User: How can a minibinder cover a hydrophobic helical patch while accommodating the arginines around it? The target is a hemerythrin HHE cation binding domain-containing protein from Rhodobacterales.

Target sequence: MCPQIDQPPPRDDGTRPVDLRRYGNPLDALAADHYRQRLILADLERLAASIDRDNDDVAALLMHIEIEMPMHTLDEDEDLFPLLRRRAAPEDRMDRLLARLDAEHDSIKALAAEVRDILRGVLAGDMPGDRTPLHGFTSAYRRHMILENAVLLSLARARLTQADLADLRSRMAARRGLDLALETGPREDRNAQ

Starting binder: MEKKNHTIESFKTDSGEKYVEATLSNGITITLDPDIDIESYLRSSDDGDEIYVEVFNDDFDKMGSALLDAEQYAAFSEALLEMLDLLEEM

Advisor: The starting binder sets I38, F76, L80 and L84 against the patch around target I146, L147 and A150, while acidic side chains pair with nearby arginines. The structures are computed, so every effect on binding is a prediction rather than a measurement.

User: What does the first trial, D35N+Y52E+L84A, do?

Advisor: It scores below the starting design. In the binder's helix, L84 rests against target R143, I146 and L147; alanine keeps only L147, adding a backbone hydrogen bond to target R100. Neighbouring contacts shift, while binder N35 and E52 only graze the target. Lost hydrophobic coverage is a plausible cause, though no mutation is isolated. All are dropped.

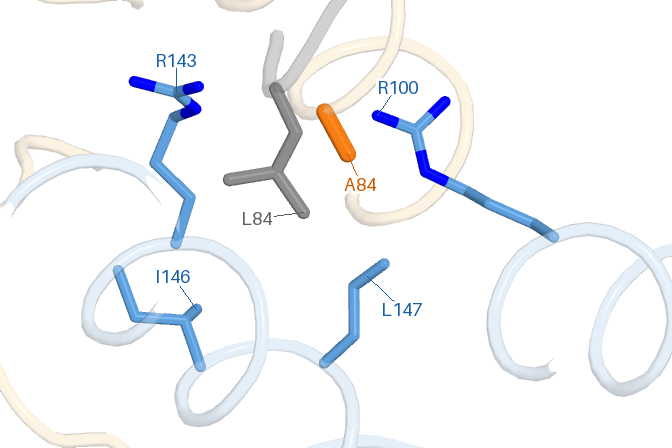
L84A, with the old side chain gray, the new one orange, and target R100, R143, I146 and L147 blue. Here and below, any dashes link polar atoms that lie close in one sampled model; the text follows the consensus of the predictions, so the two can differ.

User: What about Y73W?

Advisor: The modelled interaction is about the same. This helix tyrosine hydrogen-bonds to the backbone of target A150, whereas tryptophan lies against target V151, S154 and L155. Added surface contact may offset the lost bond. The starting design stays.

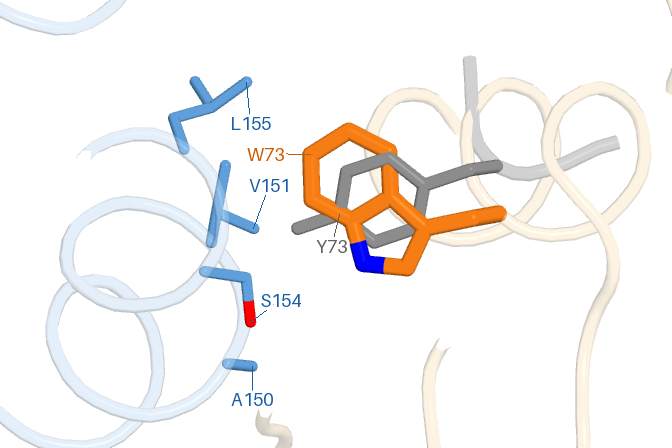
Y73W beside target A150, V151, S154 and L155.

User: And I51R?

Advisor: It is predicted to boost binding. The strand isoleucine only brushes target S154, but the longer, polar arginine hydrogen-bonds to it, as binder S40 gives up its own bond there. Arginine may be the better-placed partner for that hydroxyl. This becomes the best design so far.

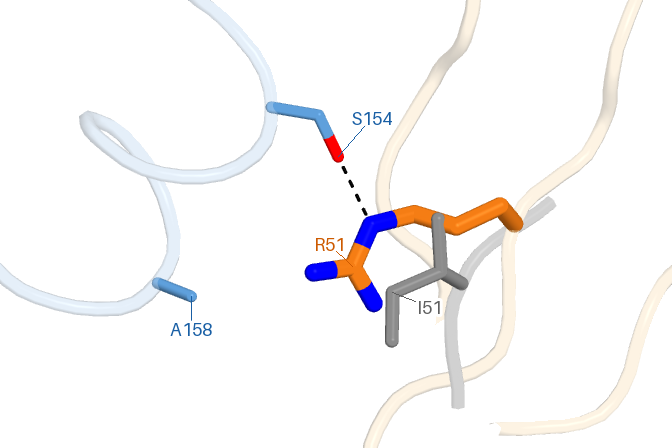
I51R with target S154 and A158.

User: How does F60K fare?

Advisor: It scores about level with the best design so far and is not kept. The loop phenylalanine contacts target Y35 and R38, while lysine retains only Y35, suggesting that the ring is dispensable.

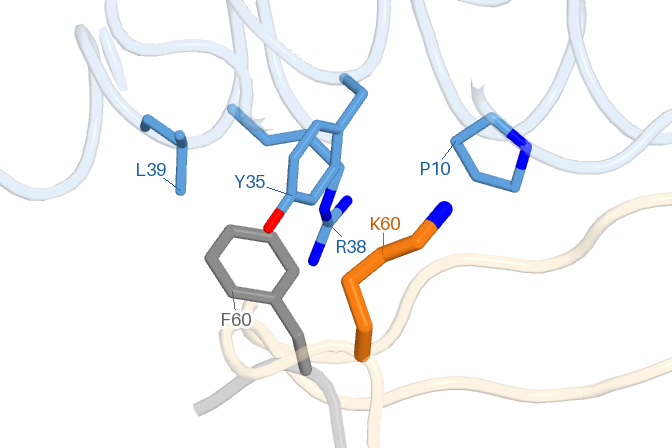
F60K near target P10, Y35, R38 and L39.

User: What happens with Y41F?

Advisor: Predicted binding hardly changes. Without its hydroxyl, this strand's ring moves from target P8 to P9, apparently trading one proline contact for a comparable one. The mutation is left out.

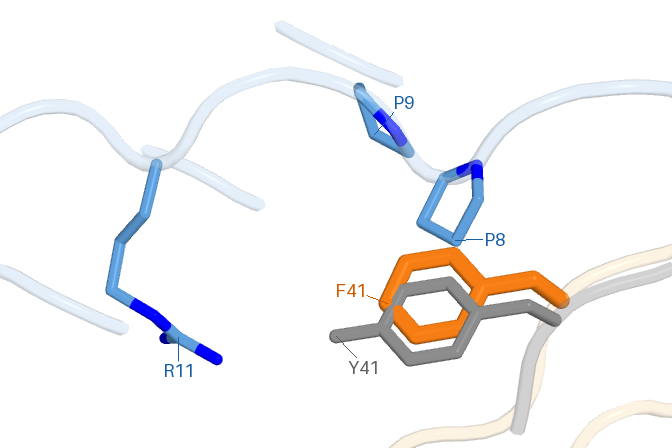
Y41F alongside target P8, P9 and R11.

User: And P34E+F60E+A74Q?

Advisor: The modelled interaction gets stronger. Where the loop proline merely skims target R142, E34 hydrogen-bonds to target S139 and forms a salt bridge with target R143. Binder E60 still meets target Y35 and adds salt bridges to target R11 and R38, while Q74 in the helix just grazes target E91. Matching the positive rim with carboxylates probably helps, though the credit cannot be divided. All three carry forward.

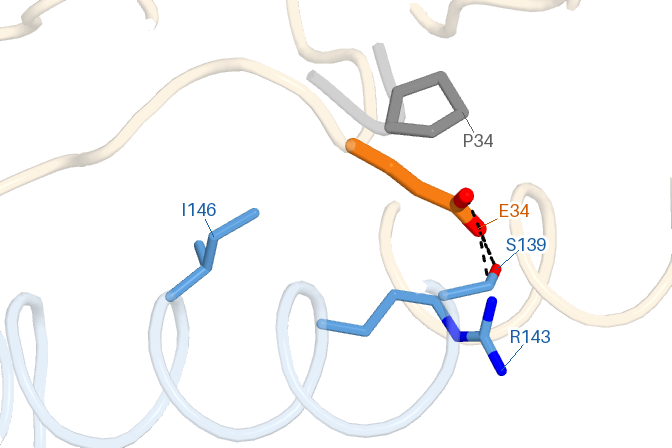
P34E with target S139, R143 and I146.

User: What does D58N+L81I do?

Advisor: The pair scores about the same. Binder loop position 58 exchanges a salt bridge with target R142 for a hydrogen bond to target R38. In the helix, leucine sits against target R100 and L147, which isoleucine scarcely reaches. The contacts do not explain why this loosening is tolerated. Neither mutation is kept.

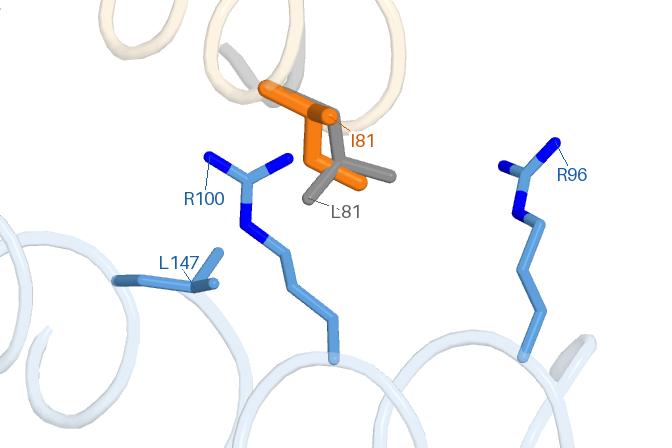
L81I near target R96, R100 and L147.

User: How about S44N?

Advisor: Predicted binding is essentially unchanged. Neither polar residue makes a lasting target contact from this loop in the current design, so serine stays.

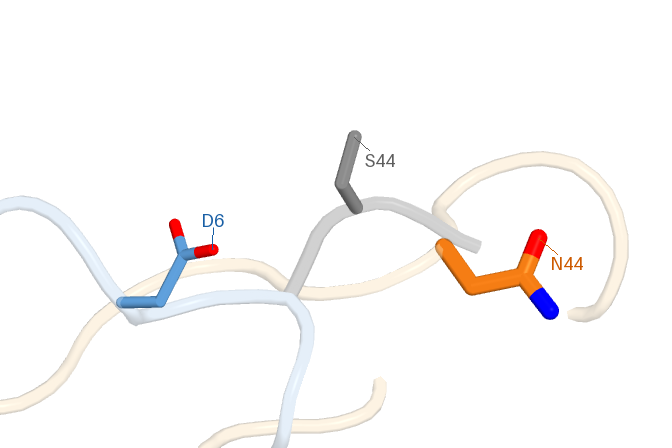
S44N with target D6.

User: What comes of Y41R+L42R?

Advisor: This trial scores above the best design so far and replaces it. Binder R41 preserves tyrosine's contact with target P8 and adds a hydrogen bond to the backbone of target D6. In the adjoining loop, position 42 leaves target A158 and bonds to that same D6, backbone to backbone. Together they may secure the target's N-terminal loop, through hydrogen bonds rather than salt bridges.

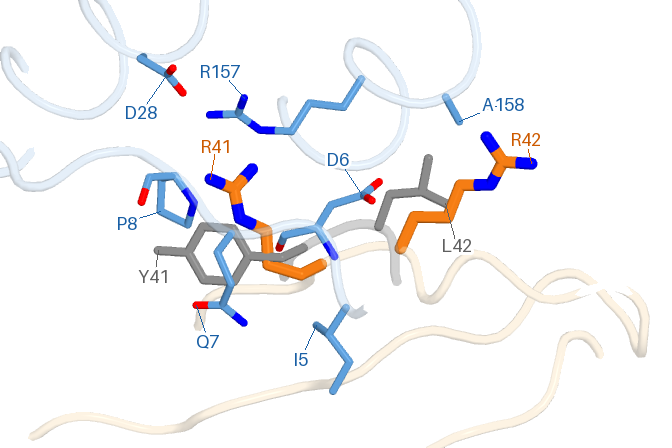
Y41R+L42R among target I5, D6, Q7, P8, D28, R157 and A158.

User: And S40L+S44K?

Advisor: The modelled interaction gets much weaker. On the binder's strand, S40 hydrogen-bonds to the backbone of target A150, which leucine can only lean against. Binder S44 by now bonds to target Q4 and D6, whereas lysine holds neither. Other contacts with target I146, P8 and P3 also vanish. Crowding at position 40, release of the loop, or both could be responsible. Both serines stay.

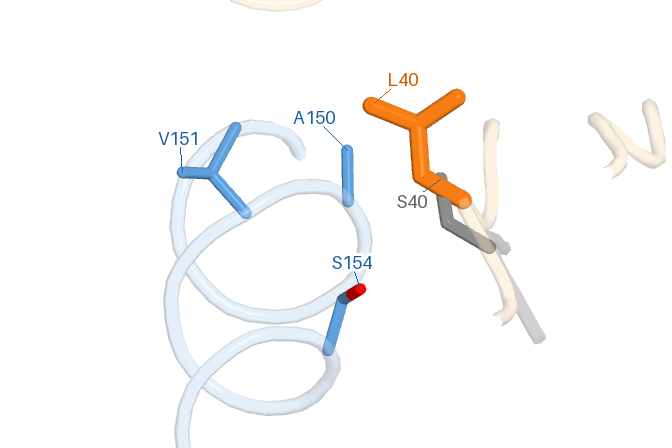
S40L beside target A150, V151 and S154.

User: What about F56Y?

Advisor: It makes no appreciable difference to the prediction. Neither ring engages the target steadily from this strand, so the added hydroxyl seems to have nothing to offer the interface. Phenylalanine remains.

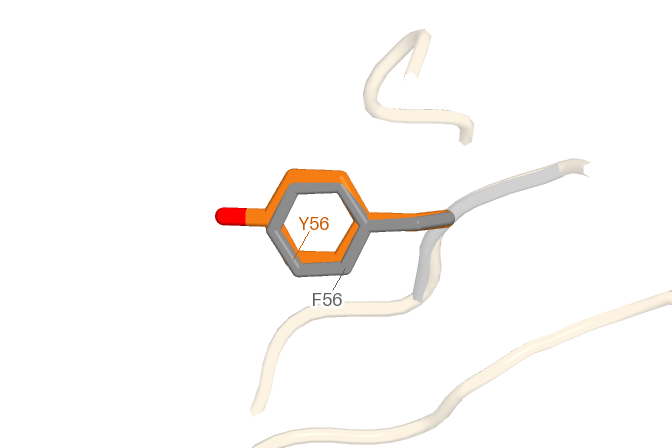
F56Y, with no target residue close enough to draw.

User: How does E34P+R41Y+Y52S fare?

Advisor: It is predicted to diminish binding sharply. Restoring proline removes glutamate's bonds to target S139 and R143. Restoring tyrosine keeps target P8 but forfeits the bond to target D6, and the small serine at strand position 52 loses tyrosine's contact with target I5. Separate anchors appear to loosen together, so none takes sole blame. The set is discarded.

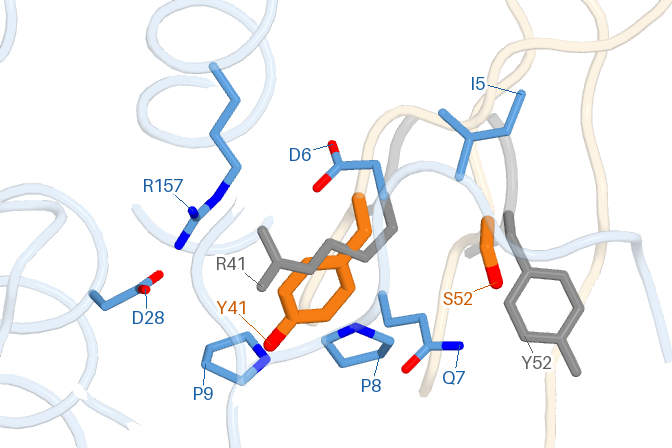
R41Y+Y52S among target I5, D6, Q7, P8, P9, D28 and R157.

User: And E34W alone?

Advisor: It scores far below the best design so far. Glutamate fits against target S139, R142 and R143, with hydrogen bonding and charge pairing, while the bulky, neutral indole only brushes them. Binder D35 and I36 also lose backbone bonds to target R38, and new salt bridges to that arginine from binder D37 and E60 evidently do not compensate. This single mutation suggests that E34 helps seat the whole loop, and it is retained.

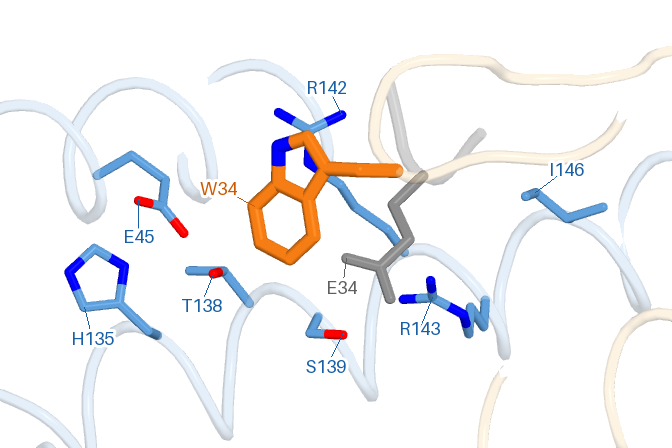
E34W with target E45, H135, T138, S139, R142, R143 and I146.

User: What does S40A+L81M do?

Advisor: The pair is predicted to boost binding. Alanine gives up serine's bond to target A150 and sits lightly near it. Methionine keeps leucine's contacts with target R100 and L147 and gains a backbone hydrogen bond to that arginine, while binder S77 settles against target V151. Flexible methionine may seat the helix better, though its effect is not isolated. Since alanine and leucine both lack serine's hydroxyl, size may matter more than that bond at position 40. Both mutations carry forward.

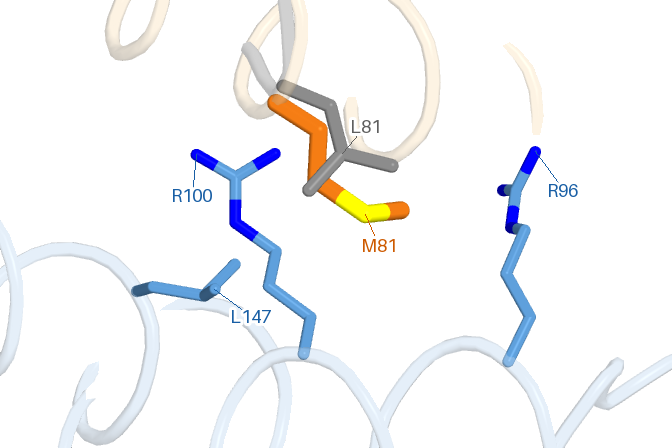
L81M beside target R96, R100 and L147.

User: And F56Y+D58S?

Advisor: The modelled interaction holds roughly steady. Binder position 56 again makes no stable contact. Serine loses aspartate's salt bridges to target R38 and R142, while binder R43 and S44 gain contacts with target P3 and Q4. Those may compensate, or the bridges may contribute little. Neither mutation is adopted.

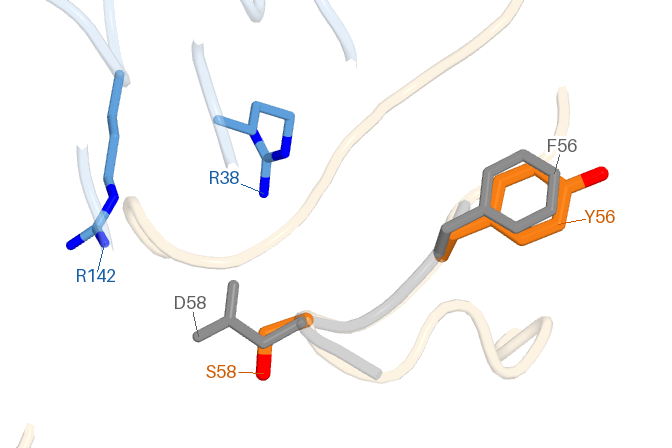
F56Y+D58S with target R38 and R142.

User: Which design is best overall?

Advisor: The one carrying P34E+S40A+Y41R+L42R+I51R+F60E+A74Q+L81M. It scores far above the start, and its interface is predicted with confidence.

Final binder: MEKKNHTIESFKTDSGEKYVEATLSNGITITLDEDIDIEARRRSSDDGDERYVEVFNDDEDKMGSALLDAEQYQAFSEALMEMLDLLEEM

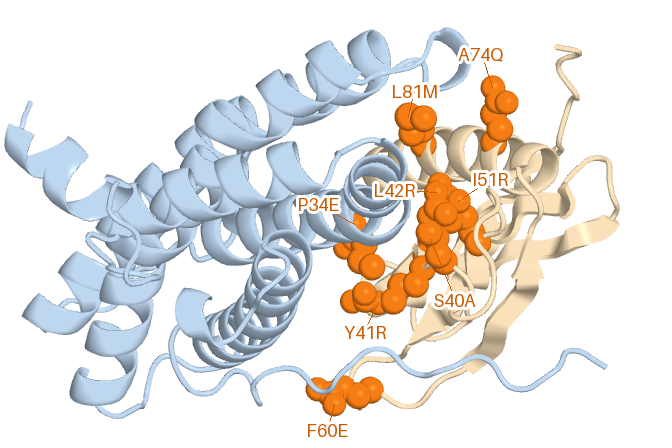
The final complex, with the target pale blue, the binder pale orange and side chains that differ from the start as orange spheres.

User: What does this target want from a binder?

Advisor: The predictions favor a hydrophobic centre with an acidic border. Binder L32, I38, F76, L80, M81 and L84 cover target I146, L147 and A150. Around them, glutamate at binder position 34 has the clearest support, pairing with target S139 and R143, while binder E39, E78, D85 and E88 also meet arginines. Not every salt bridge seems necessary, since designs replacing binder D58 score about the same.

The predictions also favor arginine at binder position 51 to reach target S154, and arginines at 41 and 42, tested together, to hold the target's N-terminal loop. Binder A40, E60, Q74 and M81 are supported only in combinations.

They argue against tryptophan at binder position 34. With less certainty, because the mutations come in groups, they also argue against proline there, bulk at 40, lysine at 44, and smaller replacements for binder Y52 or L84.